# A nanobody against a DUF7344 domain-containing protein

The target was a DUF7344 domain-containing protein from Haloarculaceae.

Target sequence: MTISQTTTTNRDLGDAFDILGSYRRRLVLARASGADEAVPIGRLATELAAAEAEKPETAVTTSERDRNKIRLHHADIPALAAAGLVRYDPQRRLVSAGELPLEGEEWLEMPVVEALEAWNGR

Starting nanobody, numbered sequentially along its chain: QVQLQESGGGLVQAGGSLRLSCAASGTKGKILFMGWYRQAPGKERELVAGIDDEDETFYADSVKGRFTISRDNAKNTVYLQMNSLKPEDTAVYYCAVTIDDDDDEDGMGEYWGQGTQVTVSS

Predicted starting complex, target first:
Amino acid sequence: MTISQTTTTNRDLGDAFDILGSYRRRLVLARASGADEAVPIGRLATELAAAEAEKPETAVTTSERDRNKIRLHHADIPALAAAGLVRYDPQRRLVSAGELPLEGEEWLEMPVVEALEAWNGR
Amino acid sequence: QVQLQESGGGLVQAGGSLRLSCAASGTKGKILFMGWYRQAPGKERELVAGIDDEDETFYADSVKGRFTISRDNAKNTVYLQMNSLKPEDTAVYYCAVTIDDDDDEDGMGEYWGQGTQVTVSS
Repeated sequence: MTISQTTTTNRDLGDAFDILGSYRRRLVLARASGADEAVPIGRLATELAAAEAEKPETAVTTSERDRNKIRLHHADIPALAAAGLVRYDPQRRLVSAGELPLEGEEWLEMPVVEALEAWNGR
Repeated sequence: QVQLQESGGGLVQAGGSLRLSCAASGTKGKILFMGWYRQAPGKERELVAGIDDEDETFYADSVKGRFTISRDNAKNTVYLQMNSLKPEDTAVYYCAVTIDDDDDEDGMGEYWGQGTQVTVSS
């Protein structure tokens, strides 16, 4: 069934599984929803690179950051934007959150099953 | 200066195939991503398929199983094999290339082709 926009549909459930199963996408939501201002993708990329390599952000290399910027710019953030969860300015490379059922670290700390329940109640 | 040479578009009947290619020249720095976006009239530009410098592939859900992306590093060329084409695949397809930009931690060197029309008749 094809349904447009933000109503609960089979596509919305598919989007929830794709998004909540991705640490990268949950981190974007955590940082965007926890911030007062739009978040640059370089900031997100550095944090993702540090987490993946299990090292401090100050040790992240340009190559590691660039790889994460590519994945964020072309895949993760557009998927979140298509689902209506963030707004993305691709020229300025800034991400901001809409109204979301979770905020900040809740996106990263909550088990996937509980996050799916929050998603469905949004 | 970076130049992108696109080829392979055209008119094809539903169920048919096309192969797009895009060759990048004049690049300074490492190519991090090559691929295609498309834009149909009245719609936003969307990622179709792409491949990064470690061969990770990206596909829109609507093309998975029908489209295959590949690259030839010796020629800095990316190919998109489009099979089982549908009228909804009709769009202008734009080659997209992202190059390492070490001078801007949030920036990326993005380059776009002129676009090639793909028209799928029913």

All structures and effects on binding described here were computed predictions, not measurements.

## Target residues R67, I70 and H74

The first step, F33Y in the binder's CDR1 loop, lowered predicted affinity. F33 had rested against target I70 and H74, whereas the tyrosine variant could not be placed on the target with confidence. Tyrosine adds only a hydroxyl, so the site may have lacked room or a partner for that group. The starting sequence remained the working design.

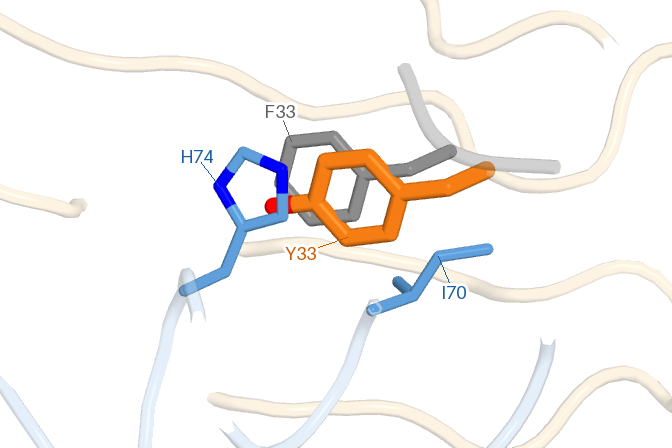
Binder change F33Y beside target I70 and H74, with the old side chain gray, the new one orange and target residues blue. In every panel, a dashed line is a polar contact in that particular model; the text counts only contacts that most of the models share.

The F33L variant was predicted to engage the target far less strongly than the working design did. No reliable binding arrangement emerged. Leucine is hydrophobic but has no flat ring, which suggested that target I70 and H74 called for a particular shape as well as a nonpolar surface.

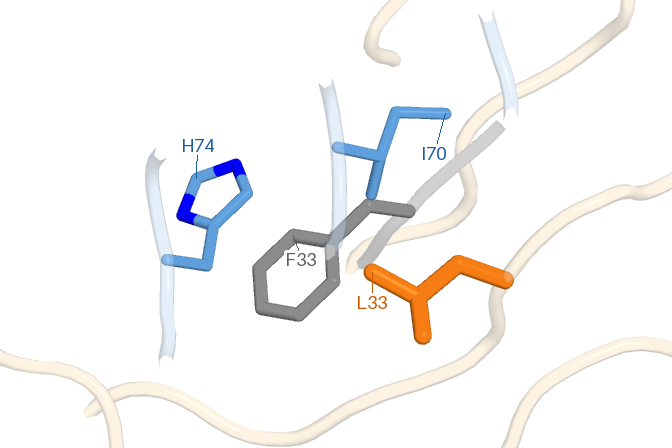
Binder change F33L beside target I70 and H74.

With E54D in CDR2, the binder was expected to bind about as readily as before. The shorter aspartate kept the salt bridge to target R67 but gave up glutamate's packing against it. That packing apparently mattered little, and with nothing gained, E54 stayed.

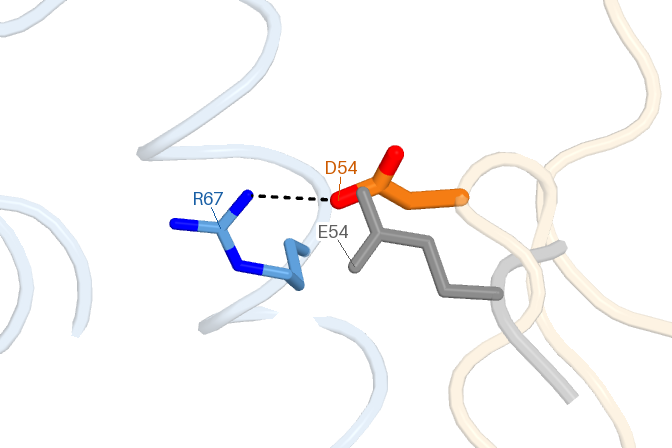
Binder change E54D near target R67.

Versus the working design, the CDR3 variant T98I was predicted to be a much weaker binder. Threonine had touched target I70 and hydrogen-bonded to H74. Isoleucine replaces the hydroxyl with a larger, nonpolar group that cannot make that bond, which may explain why no convincing complex formed.

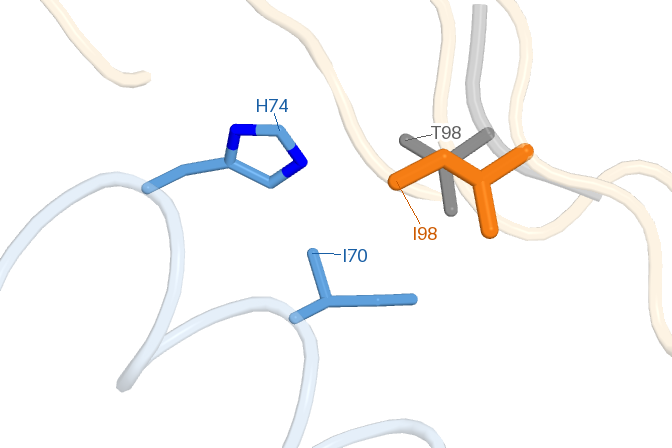
Binder change T98I beside target I70 and H74.

## The binder's CDR2 and CDR3 loops

The effect of F58W, in CDR2, was to reduce computed affinity. Phenylalanine had lain against target R71, and tryptophan kept that contact while also reaching A75. The contacts alone did not explain the loss, although the larger ring may have fitted less comfortably.

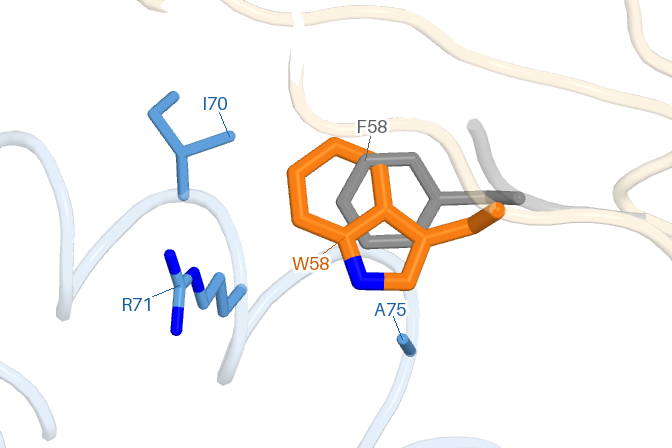
Binder change F58W among target I70, R71 and A75.

The M108Y variant, altered in CDR3, engaged the target far more weakly in the prediction than the working design did. Methionine had nestled among target K69, H73 and R93, with a backbone hydrogen bond to R93. Tyrosine left the binder's placement uncertain, perhaps because a rigid ring could not follow the path of a flexible chain.

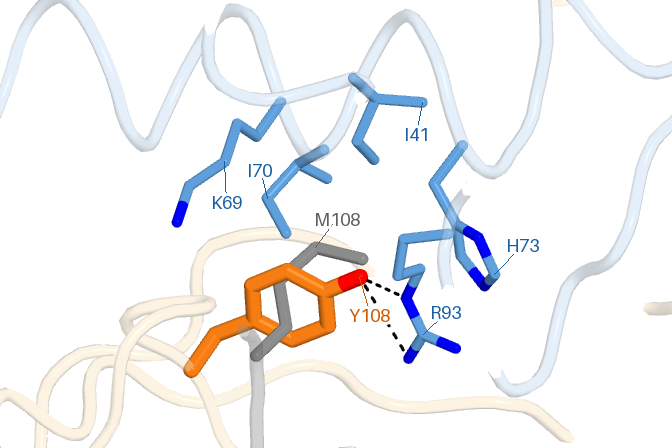
Binder change M108Y among target I41, K69, I70, H73 and R93.

Carrying D53S in CDR2, the binder was predicted to bind more readily. Neither aspartate nor serine made a lasting contact with the target, so the cause was not evident. Removing a charge from an acidic loop might have eased repulsion within it. D53S entered the working design.

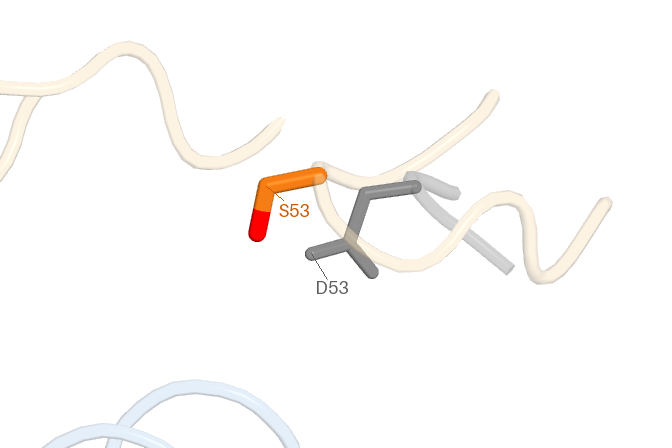
Binder change D53S, with no target residue close enough to be drawn.

Compared with this new working design, the CDR3 variant D106W was computed to be the weaker binder. Aspartate had touched target P40 and hydrogen-bonded to the backbone of G42. Tryptophan spread across target P40, G42 and R43 but lost the bond, and the broader packing apparently did not compensate.

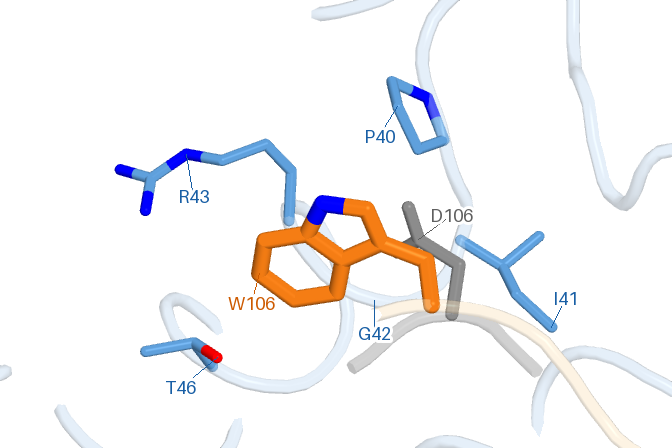
Binder change D106W near target P40, I41, G42, R43 and T46.

## The surface around target I70

Repeated with S53 in place, F33Y sharply lowered predicted affinity. Phenylalanine's packing on target I70 and H74 again gave way to an ill-defined complex. The serine in CDR2 had evidently not made the added hydroxyl acceptable.

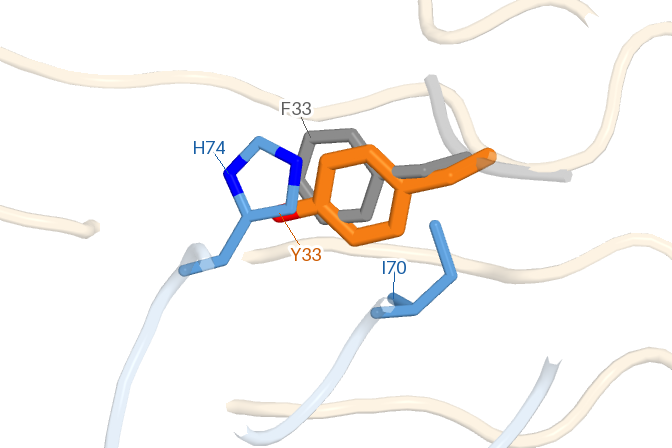
Change F33Y in the S53 binder, beside target I70 and H74.

The T98L variant was expected to hold the target much less strongly than the working design did. Threonine's contact with target I70 and hydrogen bond to H74 were replaced by no dependable arrangement. Since leucine and isoleucine branch differently yet fared alike, their shared bulk or lack of polarity was the likelier cause.

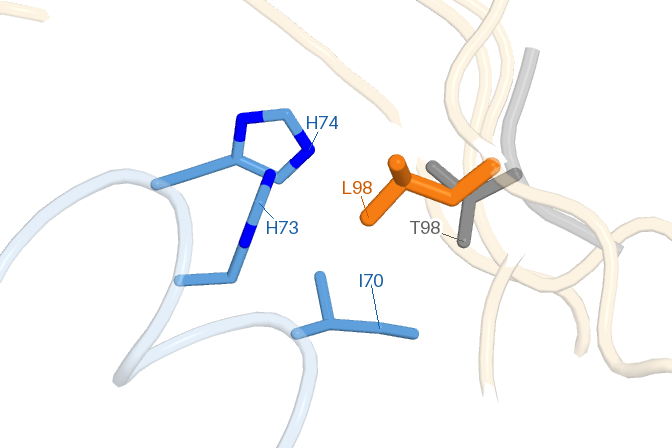
Binder change T98L beside target I70, H73 and H74.

When F33L was made alongside S53, the modelled binder bound far less readily. Without the ring that had met target I70 and H74, it again found no clear position. The preference for phenylalanine over leucine thus held in both backgrounds.

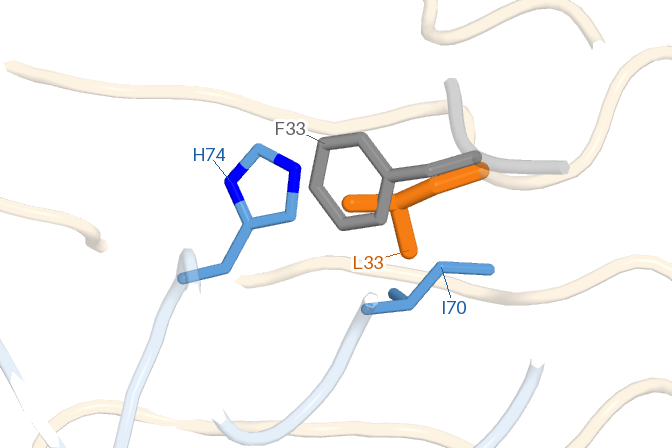
Change F33L in the S53 binder, beside target I70 and H74.

Against the working design, the CDR1 variant L32I was predicted to be the weaker binder. Both isomers touched target D66 and I70, so no lost partner accounted for the difference. Moving the branch nearer the backbone may have disturbed the fit or the loop's shape.

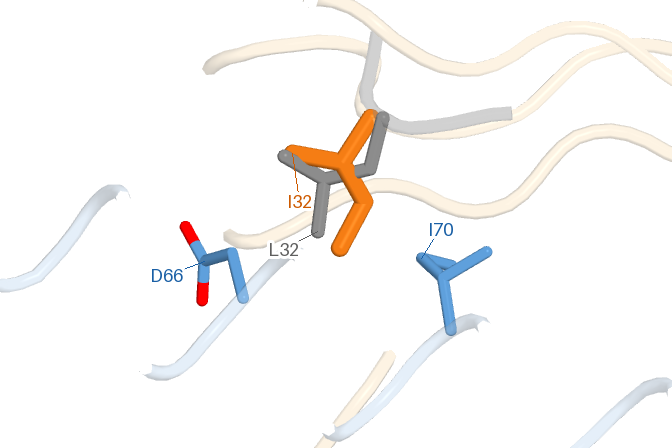
Binder change L32I beside target D66 and I70.

F33V brought a large fall in computed affinity, and the complex could not be modelled with confidence. Valine is shorter than leucine and probably could not span target I70 and H74 as phenylalanine had. Taken together, the changes here pointed to a need for an aromatic ring without a polar tip.

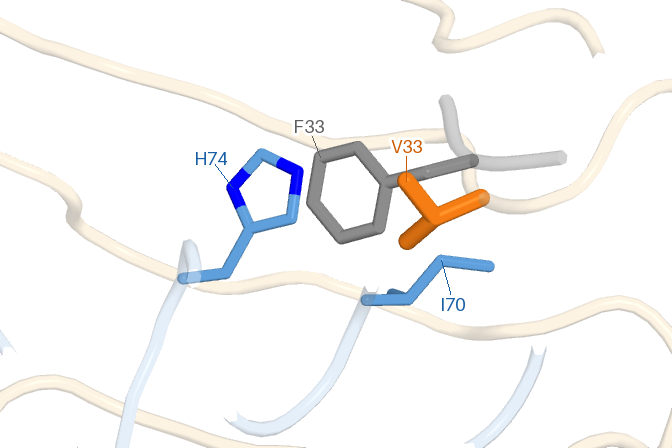
Binder change F33V beside target I70 and H74.

The F58D variant was modelled as engaging the target far less strongly than the working design, in which F58 now lay against target I70 and R71. Aspartate might in principle have paired with that arginine, but no credible complex resulted. Considered with F58W, this suggested that the site favored a nonpolar ring of moderate size.

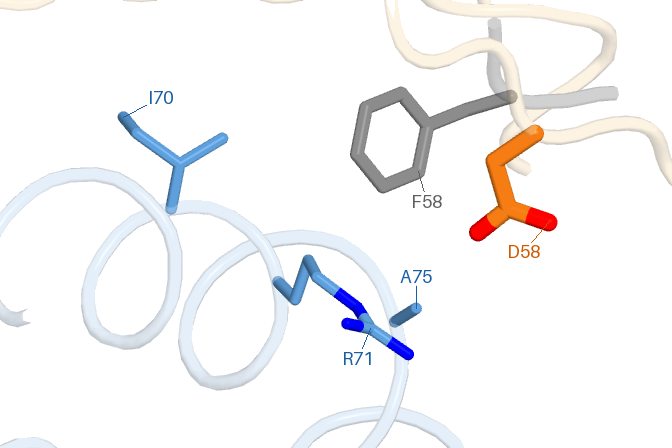
Binder change F58D among target I70, R71 and A75.

## CDR3, CDR1 and the target helix from R65 to H74

With I99L in CDR3, predicted binding stayed about as before. Neither side chain was in steady contact with the target, consistent with a position that tolerated an exchange of isomers. The working design kept I99.

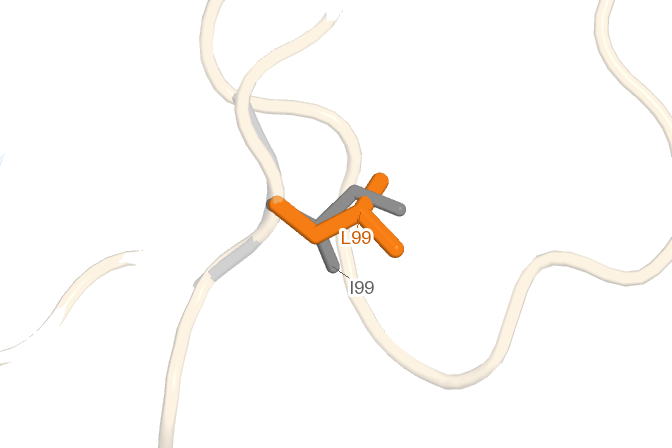
Binder change I99L, with no target residue near enough to be shown.

Versus the working design, the T98D variant was predicted to be the stronger binder. Like threonine, aspartate touched target I70 and hydrogen-bonded to H74. Elsewhere, binder framework residue L47 came against target H74, and binder M108 shifted its packing from target K69 to I70. A carboxylate may have been a better partner for the histidine, a reading that also fitted the losses with isoleucine and leucine, though the neighboring adjustments could have contributed. T98D was carried forward with D53S.

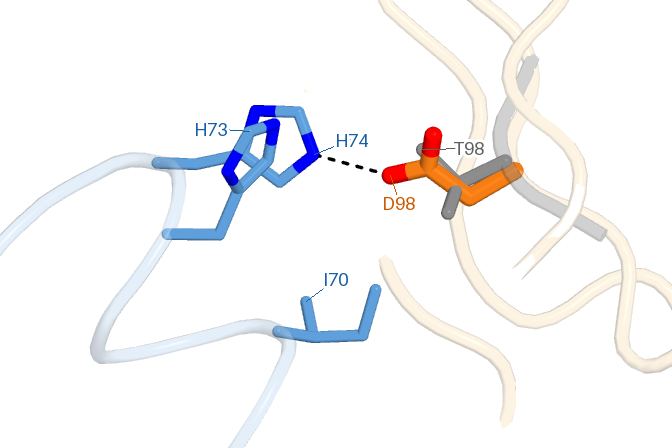
Binder change T98D beside target I70, H73 and H74.

E105L, also in CDR3, left computed affinity essentially unchanged. Leucine lost the salt bridge to target R65 but still lay along that side chain, and the backbone hydrogen bond to target K69 survived. The charge pair therefore seemed dispensable, but the change offered no advantage and was not kept.

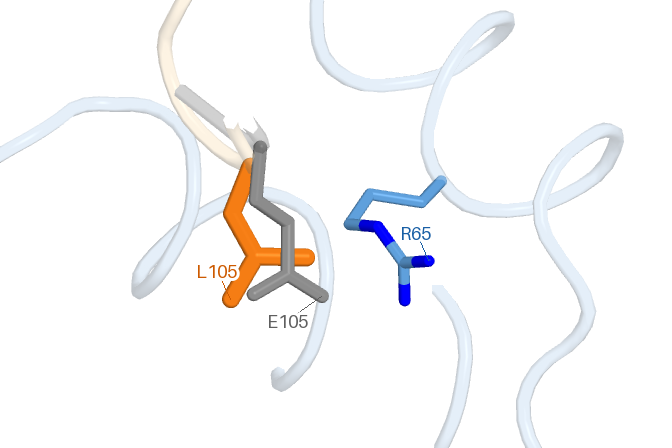
Binder change E105L near target R65.

The CDR1 variant L32G was predicted to engage the target less strongly than the working design did. Leucine had covered target D66 and I70, whereas glycine only grazed I70. Binder L47, E56 and M108 also lost their packing on target H74, R71 and I70, respectively. New contacts from binder D100 to target D66 and binder E105 to target G42 apparently did not make up for this. As with L32I, leucine's shape seemed to matter, and L32 stayed.

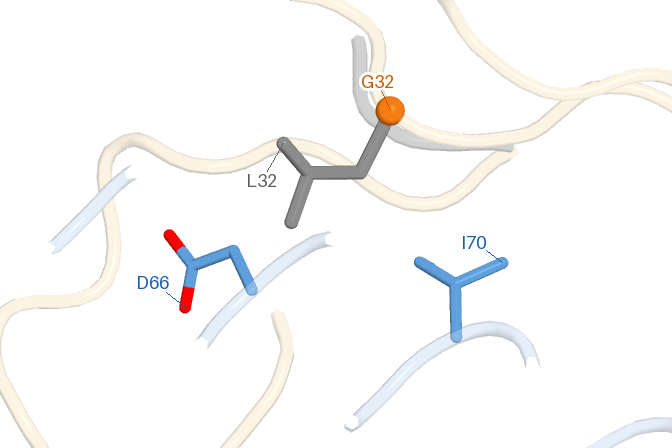
Binder change L32G beside target D66 and I70.

## The interface as a whole

The best design was D53S+T98D. It was predicted to bind far better than the starting nanobody, with moderate confidence in its modelled interface.

Final sequence: QVQLQESGGGLVQAGGSLRLSCAASGTKGKILFMGWYRQAPGKERELVAGIDSEDETFYADSVKGRFTISRDNAKNTVYLQMNSLKPEDTAVYYCAVDIDDDDDEDGMGEYWGQGTQVTVSS

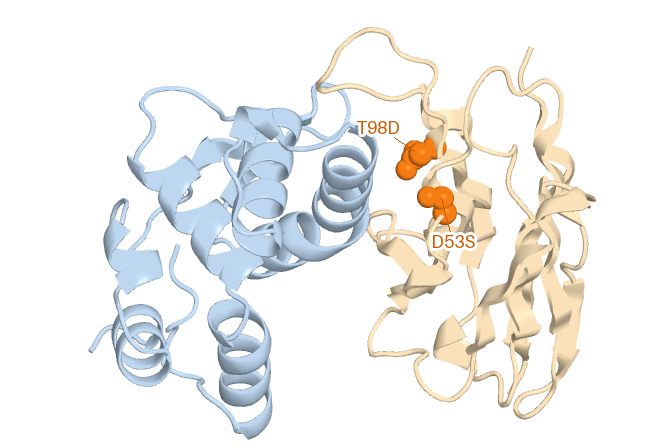
The whole final complex, with the target pale blue, the binder pale orange and the side chains of D53S+T98D as orange spheres.

The predictions favored a binder fitted closely around target I70 and H74. On the binder, that meant leucine at 32, phenylalanine at 33 and 58, and a small hydrogen-bonding side chain at 98, where aspartate was the best of those tried. Flexible methionine suited 108, hydrogen-bonding aspartate suited 106, and serine was preferred to aspartate at 53, away from direct contact.

Binder Y37 and L47 also met target H74, while binder E56 and E110 formed salt bridges with target R71 and R93, respectively, but none of these was varied. Binder positions 54, 99 and 105 each tolerated the one change tried.

The changes to avoid, by these predictions, were bulky nonpolar residues at 98, a hydroxylated ring or smaller aliphatic residue at 33, isoleucine or glycine at 32, aspartate at 58 and tyrosine at 108. Tryptophan at 58 or 106 touched more of the target yet lowered predicted affinity, so matching shape and polarity appeared to matter more than adding contact.